Target, a DinB family protein from Anaerolineales: MSIERAHKIVENYKFHTWLVRHILEGITHEESVLSLPFETNSMNWVVGHIVTNRSHALEAAGVDHGWQNEVRELYHTGTPSIKPGDKAVRLETLLNYLDESARLLQDALENVSEEWLGENFANYRGEKTREAHLNGFHWHEGFHIGQLEIFKDFVLTIRKS

Starting design, a minibinder of 83 residues: MDLEKIDVSSEEDVDALIDYLKEEIELSKNSEDPEYNLSILQYVINKILRRAIEEGTKENTLKVIKFGLDLREEYYEFVEKKR

Folding the sequences together gives this model.
Amino acid sequence: MSIERAHKIVENYKFHTWLVRHILEGITHEESVLSLPFETNSMNWVVGHIVTNRSHALEAAGVDHGWQNEVRELYHTGTPSIKPGDKAVRLETLLNYLDESARLLQDALENVSEEWLGENFANYRGEKTREAHLNGFHWHEGFHIGQLEIFKDFVLTIRKS
Amino acid sequence: MDLEKIDVSSEEDVDALIDYLKEEIELSKNSEDPEYNLSILQYVINKILRRAIEEGTKENTLKVIKFGLDLREEYYEFVEKKR
């Protein structure tokens, strides 16, 4: 039986997963790598960055996710944006990683104690409780989801012209 | 400025809108509740963007898209500094 705080974390990540798929419904991979006519990241990069951050969230939840480093190498903070012709993970594959991450997180948090959530975990964002890491990654992800809404508007603009 | 009367197909109207919103952003950053006031501006921009996609020019719509992304960065920076 999960504690209420763990259940809320799982539900927050499940909602974000649903929201990303909802925003991107009907969007093709080729559209996700389109370059905007000003300096910013592409849609594909932002989705890949969300997936990369999910891999760090899973580690803070004690999950050995087994994902290949290729996603992290393409999409971690500081990497160049993805443009047409660049090496990229296909959009549907990135979305499948999001689905899997939510399922893995749900399984990992199903039977945890408050003590376990309060344990310190160290990663590139510093030493914080597991709960603080998970909530922090969720907050940061919300910012990127807001960017995806505007990138969808860009795709719709291109389709109409 | 009356946002309902903005002609999203007019380059002059959209340029004036963006200038107006830039000023509103600076006022919001210096207000008593910058996070809330910036979030209201995000809502305003989203409404204008939906009209621009339907009725505007590609060039005008791209200007509004850029502005929307810039404002979202400013909102994030304000909230991140307080966390």
């Amino acid at each position: 039986m999960s504690i209420e705080r763990a259940h809320k974390i799982v539900e927050n990540y499940k909602f974000h997963t649903w929201l990303v798929r909802h925003i991107l419904e009907g969007i093709t991979h080729e559209e996700s790598v389109l370059s905007l006519p000003f300096e910013t990241n592409s849609m594909n990069w932002v989705v890949g960055h969300i997936v990369t951050n999910r891999s760090h969230a899973l580690e803070a939840a004690g999950v050995d996710h087994g994902w290949q480093n290729e996603v992290r190498e393409l999409y971690h903070t500081g990497t160049p944006s993805i443009k047409p012709g660049d090496k990229a993970v296909r959009l549907e594959t990135l979305l499948n990683y999001l689905d899997e991450s939510a399922r893995l997180l749900q399984d990992a948090l199903e039977n945890v104690s408050e003590e376990w959530l309060g344990e310190n975990f160290a990663n590139y964002r510093g030493e914080k409780t597991r709960e603080a890491h998970l909530n922090g990654f969720h907050w940061h992800e919300g910012f990127h989801i807001g960017q995806l809404e505007i990138f969808k508007d860009f795709v719709l603009t291109i389709r109409k012209s | 400025m009356d946002l309902e009367k903005i002609d999203v197909s007019s380059e002059e109207d959209v340029d004036a809108l963006i200038d107006y919103l830039k000023e509103e952003i600076e006022l919001s950053k210096n207000s008593e509740d910058p996070e809330y006031n910036l979030s209201i501006l995000q809502y305003v921009i989203n409404k204008i963007l939906r009209r621009a996609i339907e009725e505007g020019t590609k060039e005008n719509t791209l200007k509004v898209i850029k502005f929307g992304l810039d404002l979202r960065e400013e909102y994030y920076e304000f909230v991140e500094k307080k966390r």

The site is a largely helical stretch of the target from Trp139 to Lys160, together with loop residues such as Pro37 and Phe38. It mixes aromatic and aliphatic side chains with charged ones, including Glu149, Asp153 and Lys160. The binder meets it mainly with helix 3, joined by part of helix 2. All structures and outcomes here come from computation, and none from experiment.

Problem: The first candidate has leucine in place of the binder's Arg72, which lies in helix 3 against the target's Gly146. How does it compare with the starting design?

Solution: It ranks better and becomes the running best. Leu72 keeps Gly146 and adds the target's Phe143 and Gln147, although the binder's Lys58 leaves the target's Ser161. Glycine has no side chain, so it probably leaves a hollow that compact, nonpolar leucine fills better than long, charged arginine.

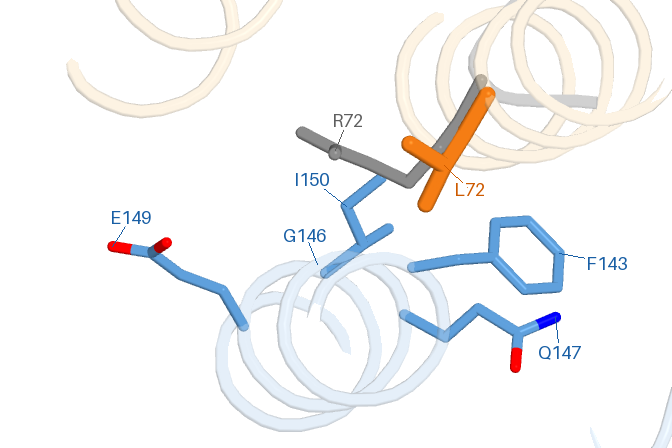
Leucine in place of Arg72 near Phe143, Gly146 and Gln147, with the old side chain gray, the new one orange and target residues blue. Dashes in these pictures mark polar contacts in a single prediction; a bond that most other predictions lack is treated as absent in the text.

Problem: Glu54, in the binder's helix 2, only grazes the target's Lys160. What happens with isoleucine in its place?

Solution: This candidate is much less likely to bind, by the model. Ile54 makes a backbone hydrogen bond to Lys160, and the binder's Ile65 gains the target's Phe38, so the contacts do not explain the drop. Losing a negative charge beside the lysine may contribute, as may isoleucine's weaker preference for helices.

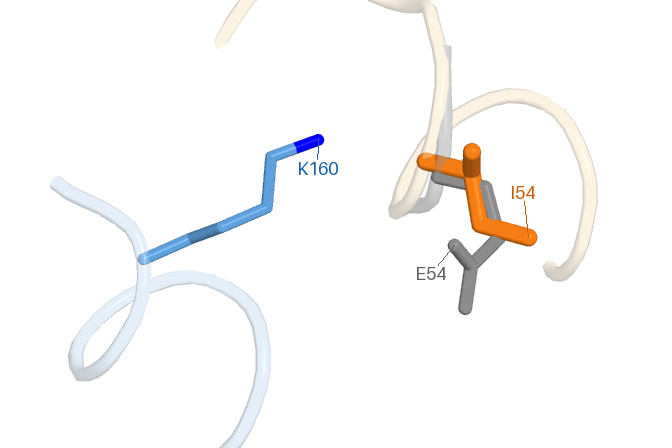
Isoleucine in place of Glu54, beside the target's Lys160.

Problem: The binder's Tyr76, in helix 3, rests on the target's Trp139 and Phe143. What is the effect of histidine in its place?

Solution: The mutation is predicted to be tolerated, and the running best stays. His76 keeps both aromatic partners and also packs against the target's His140, forming a hydrogen bond with it. A smaller flat ring seems able to do the same job.

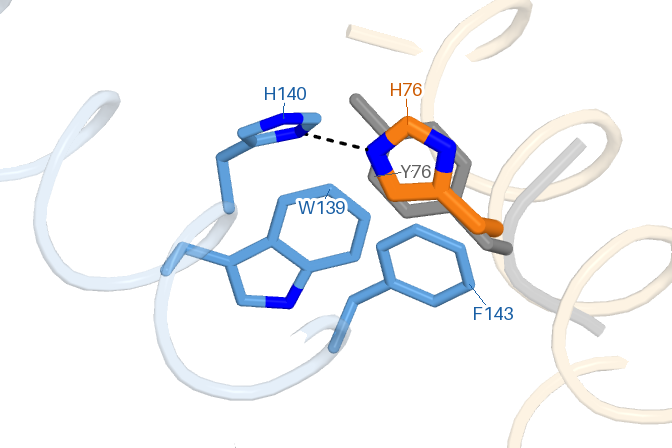
Histidine in place of Tyr76, with the target's Trp139, His140 and Phe143.

Problem: Now take valine in place of Tyr76, facing the same Trp139 and Phe143. How does this candidate fare?

Solution: It comes out far behind in the prediction, and the binder can no longer be placed on the target with confidence. There are thus no reliable new contacts to read. Since histidine serves here, the likely need is a ring that reaches the target's aromatic patch, which short, branched valine cannot supply.

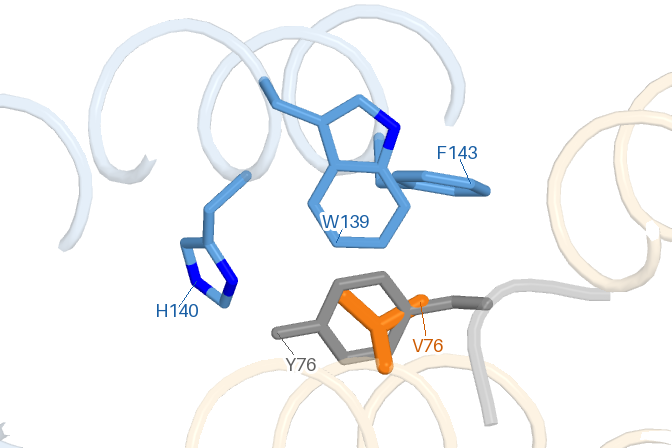
Valine in place of Tyr76, with the target's Trp139, His140 and Phe143.

Problem: Glu73, in the binder's helix 3, brushes the target's Phe143. Does lysine in its place make a difference?

Solution: The candidate ranks about level and is not kept. Lys73 is just as marginal a neighbour of Phe143. Elsewhere, the target's Lys160 gains a salt bridge to the binder's Glu54 and loses a backbone hydrogen bond with Ile53. Position 73 probably lies too far toward the rim for its charge to matter.

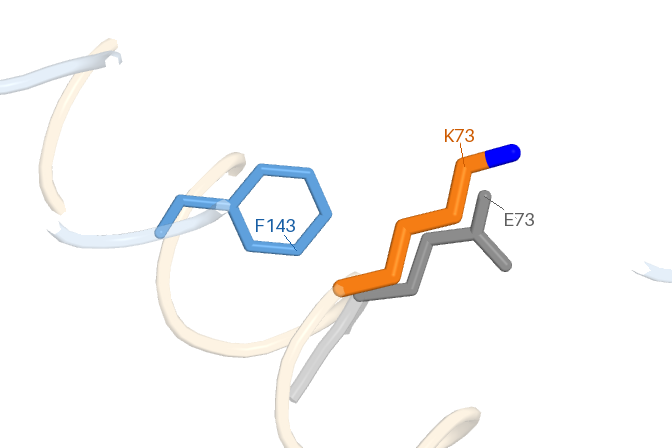
Lysine in place of Glu73, near the target's Phe143.

Problem: The binder's Leu69, midway along helix 3, sits against the target's Phe38, Gln147, Ile150 and Phe151. What follows from aspartate in its place?

Solution: The mutation is predicted to be severely damaging. The binder adopts a different pose, in which Asp69 makes only faint contact with the target's His140, Phe143 and His144. The original pocket is mostly hydrophobic, and burying a carboxylate there would likely cost its surrounding water with little in return.

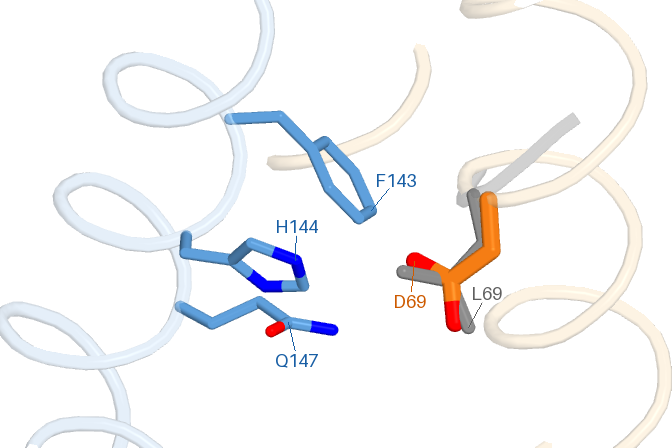
Aspartate in place of Leu69, with the designs superposed and the target's Phe143, His144 and Gln147 drawn.

Problem: One turn back along helix 3, the binder's Ile65 meets the target's Ile150 and Phe154. How does methionine do in its place?

Solution: It ranks worse, so isoleucine stays. Met65 keeps both partners and reaches the target's Asp153. The binder's Leu49 also gains Ile150, but its Thr61 loses the target's Thr157. The longer, more flexible chain may fit less snugly and disturb the packing nearby, despite touching more.

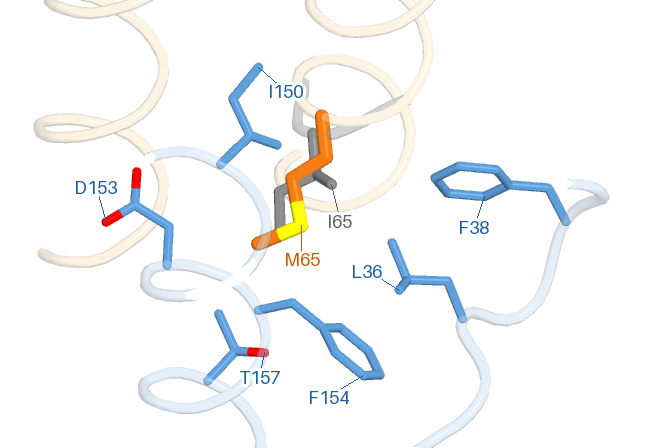
Methionine in place of Ile65, with target residues including Ile150, Asp153 and Phe154.

Problem: Arg50, in the binder's helix 2, has no consistent partner on the target. What does lysine in its place do?

Solution: The mutation is predicted to be advantageous and joins Leu72 in the running best. Lys50 has no consistent partner in this candidate either, so direct contacts leave the gain unexplained. Possibly the slimmer side chain, still positive, sits more easily near the target's acidic Glu149.

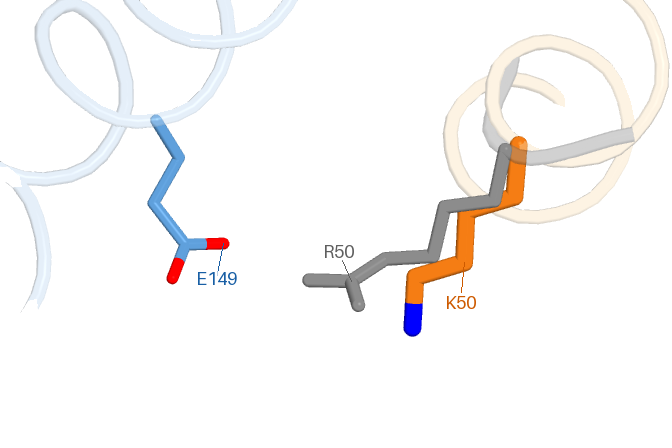
Lysine in place of Arg50, near the target's Glu149.

Problem: The binder's Asn46, also in helix 2, just skims the target's Ile150. What is the result of phenylalanine in its place?

Solution: By the model, this candidate is far less likely to bind, and no trustworthy pose emerges. A hydrophobic ring might seem a natural partner for isoleucine, but there may be no room for it, since helix 3 already packs against Ile150. Without a reliable structure, that remains a guess.

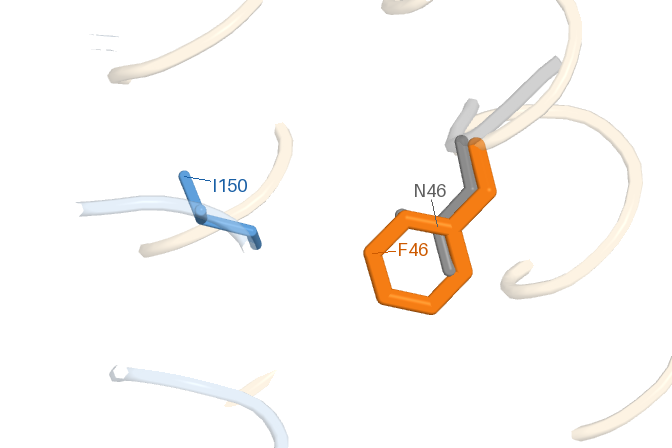
Phenylalanine in place of Asn46, with the designs superposed and the target's Ile150 drawn.

Problem: Near the end of helix 3, the binder's Glu80 forms a salt bridge with Arg125 in a target loop. How does methionine in its place compare?

Solution: It comes out about even in the prediction and is not adopted. Met80 gives up the salt bridge and leans on the target's Trp139, while the binder's Glu73 loses contact with Phe143. The new nonpolar contact may offset the lost charge pair, or neither may count for much at this edge.

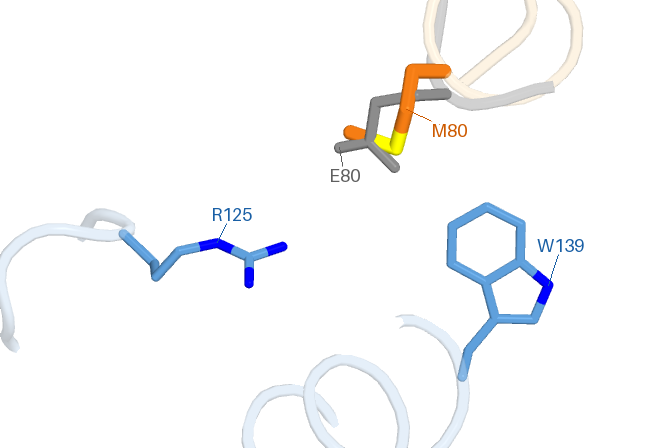
Methionine in place of Glu80, with the target's Arg125 and Trp139.

Problem: Ile53, in the binder's helix 2, lies against the target's Asp153 and makes a backbone hydrogen bond to Lys160. What comes of valine in its place?

Solution: This candidate comes out ahead in the prediction, and Val53 is carried forward with Lys50 and Leu72. Valine keeps both interactions. The binder's Leu49 now reaches the target's Ile150 and its Lys50 reaches Asp153, while Glu73 slips off Phe143. Removing one carbon plausibly lets helix 2 settle closer to the target.

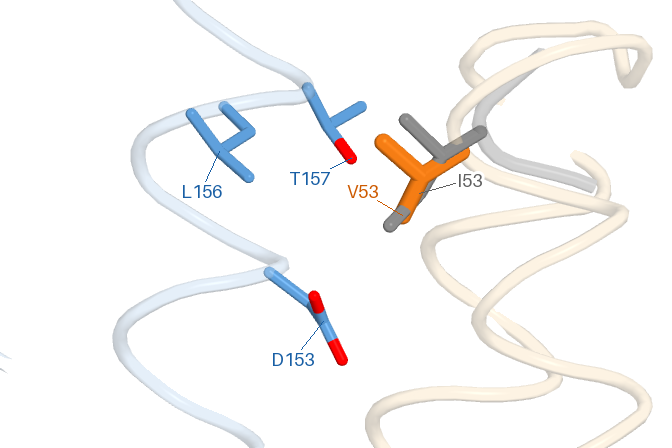
Valine in place of Ile53, with the target's Asp153, Leu156 and Thr157.

Problem: In this running best, the binder's Tyr76 touches the target's Trp139, His140 and Phe143 and hydrogen-bonds to His140. How does histidine in its place fare now?

Solution: It again ranks about the same, and tyrosine stays. His76 reproduces the packing and the hydrogen bond. This supports the idea that either ring, flat and with a polar group, suits the patch.

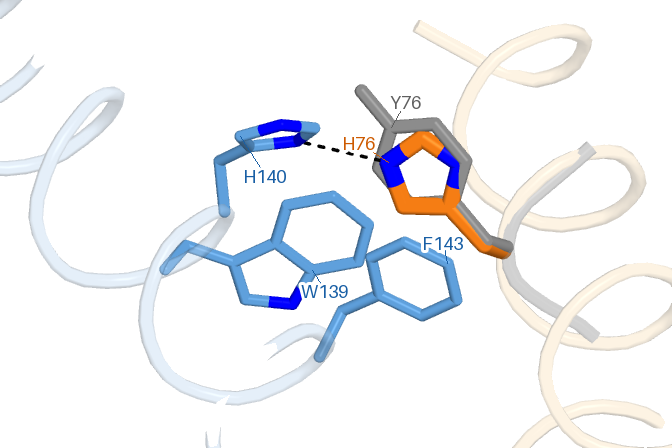
Histidine in place of Tyr76, beside the target's Trp139, His140 and Phe143.

Problem: The binder's Gly68, within helix 3, makes only glancing contact with the target's Ile150. What changes with alanine in its place?

Solution: The candidate is about as likely to bind, by the model, and is not kept. The new methyl group packs against Ile150, and the binder's Glu73 regains Phe143. Alanine generally stabilizes helices relative to glycine, but any benefit here seems too small to show.

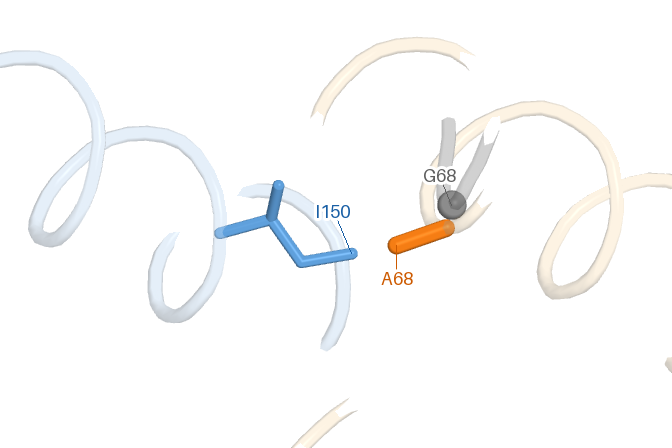
Alanine in place of Gly68, beside the target's Ile150.

Problem: The binder's Glu73 lightly touches the target's Phe143 and Gln147. What is the effect of glutamine in its place?

Solution: The mutation is predicted to be neutral, leaving the running best unchanged. Gln73 has the same two slight contacts. Negative, positive and uncharged side chains all perform alike here, as expected of a position that mostly faces solvent.

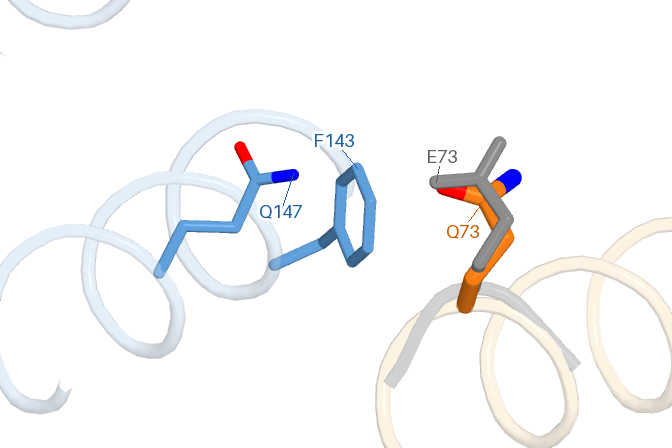
Glutamine in place of Glu73, with the target's Phe143 and Gln147.

Problem: Ser28, in the binder's helix 1, makes no lasting contact with the target. How does alanine in its place compare?

Solution: It ranks neither better nor worse, so serine remains. Ala28 is likewise out of contact, and a small change so far from the site probably leaves the interface undisturbed.

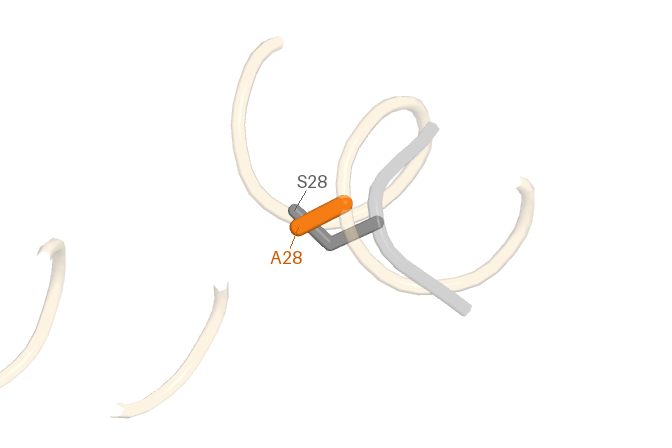
Alanine in place of Ser28, with no target residue close enough to draw.

Problem: Late in helix 3, the binder's Val79 rests on the target's Trp139. What about leucine in its place?

Solution: Leucine is predicted to be tolerated but is not carried forward. It rests on the same tryptophan and finds no further partner. The broad indole ring apparently accepts either aliphatic side chain.

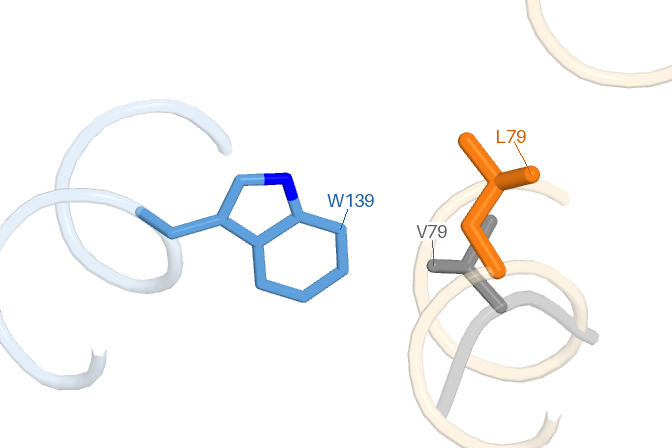
Leucine in place of Val79, against the target's Trp139.

Problem: Tyr36, in the binder's helix 2, has no regular contact with the target. What happens with glutamate in its place?

Solution: The two designs come out level in the prediction, and the running best stands. Glu36 also stays clear of the target, and the only contact gained is between the binder's Glu73 and the target's Phe143. Distance from the site probably explains why so different a side chain matters so little.

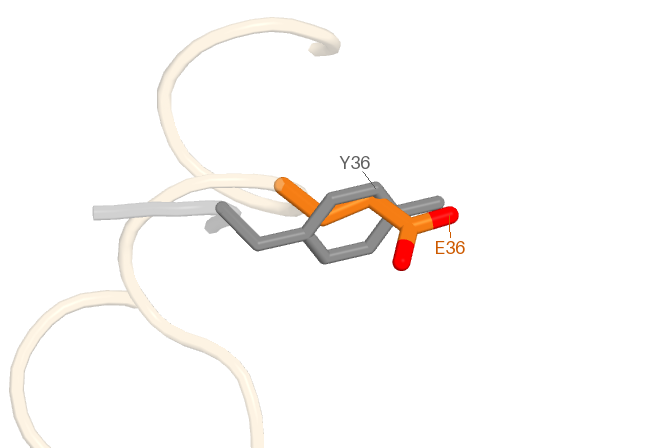
Glutamate in place of Tyr36, with no target residue close enough to draw.

Problem: Early in helix 3, the binder's Leu62 nestles against the target's Pro37 and Phe154. How does histidine do in its place?

Solution: It ranks far worse and is dropped. His62 keeps both partners and even adds the target's Phe38. All three are nonpolar, however, so the polar ring is probably buried without hydrogen-bond partners. The residue tolerated at position 76 has the target's His140 to pair with there.

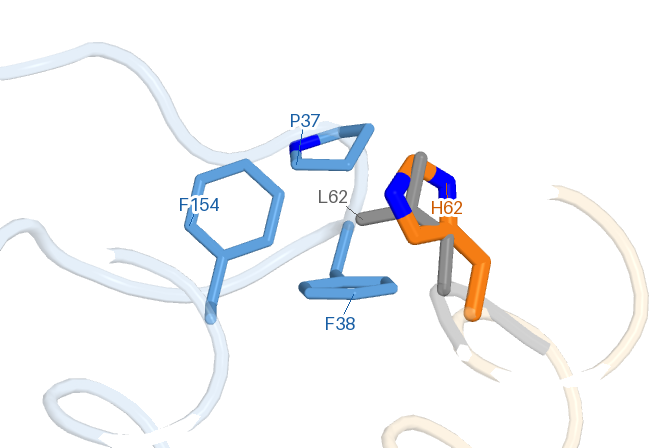
Histidine in place of Leu62, with the target's Pro37, Phe38 and Phe154.

The best design overall has lysine in place of Arg50, valine in place of Ile53 and leucine in place of Arg72: MDLEKIDVSSEEDVDALIDYLKEEIELSKNSEDPEYNLSILQYVINKILKRAVEEGTKENTLKVIKFGLDLLEEYYEFVEKKR

It ranks far better than the starting design, and its interface is predicted with confidence. In this model the binder's Lys50 forms salt bridges with the target's Glu149 and Asp153, and Leu72 extends to Ile150.

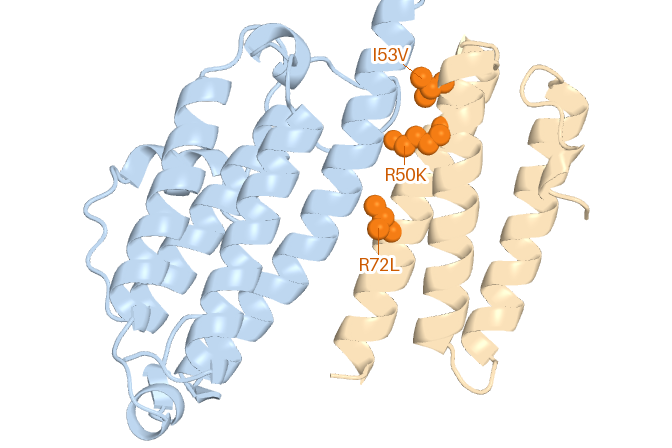
The whole final complex, with the target pale blue, the binder pale orange and the side chains that differ from the start as orange spheres.

The predictions favor a hydrophobic stripe along the binder's helix 3: Leu62 on the target's Pro37 and Phe154, Ile65 on Ile150 and Phe154, Leu69 in the pocket lined by Phe38, Ile150 and Phe151, and Leu72 over Gly146. Beyond it, they favor tyrosine or histidine at 76 against the target's Trp139, His140 and Phe143, with valine or leucine at 79. On helix 2, they prefer lysine at 50 near the target's acidic residues, compact valine at 53 and glutamate at 54 beside the target's Lys160. Binder positions 28, 36, 68, 73 and 80 tolerate the substitutions tried.

The predictions argue against polar or charged side chains at binder positions 62 and 69, methionine at 65, valine at 76, a bulky ring at 46 and isoleucine at 54. Throughout, they favor side chains that match the shape and polarity of their patch over those that merely touch more of the target.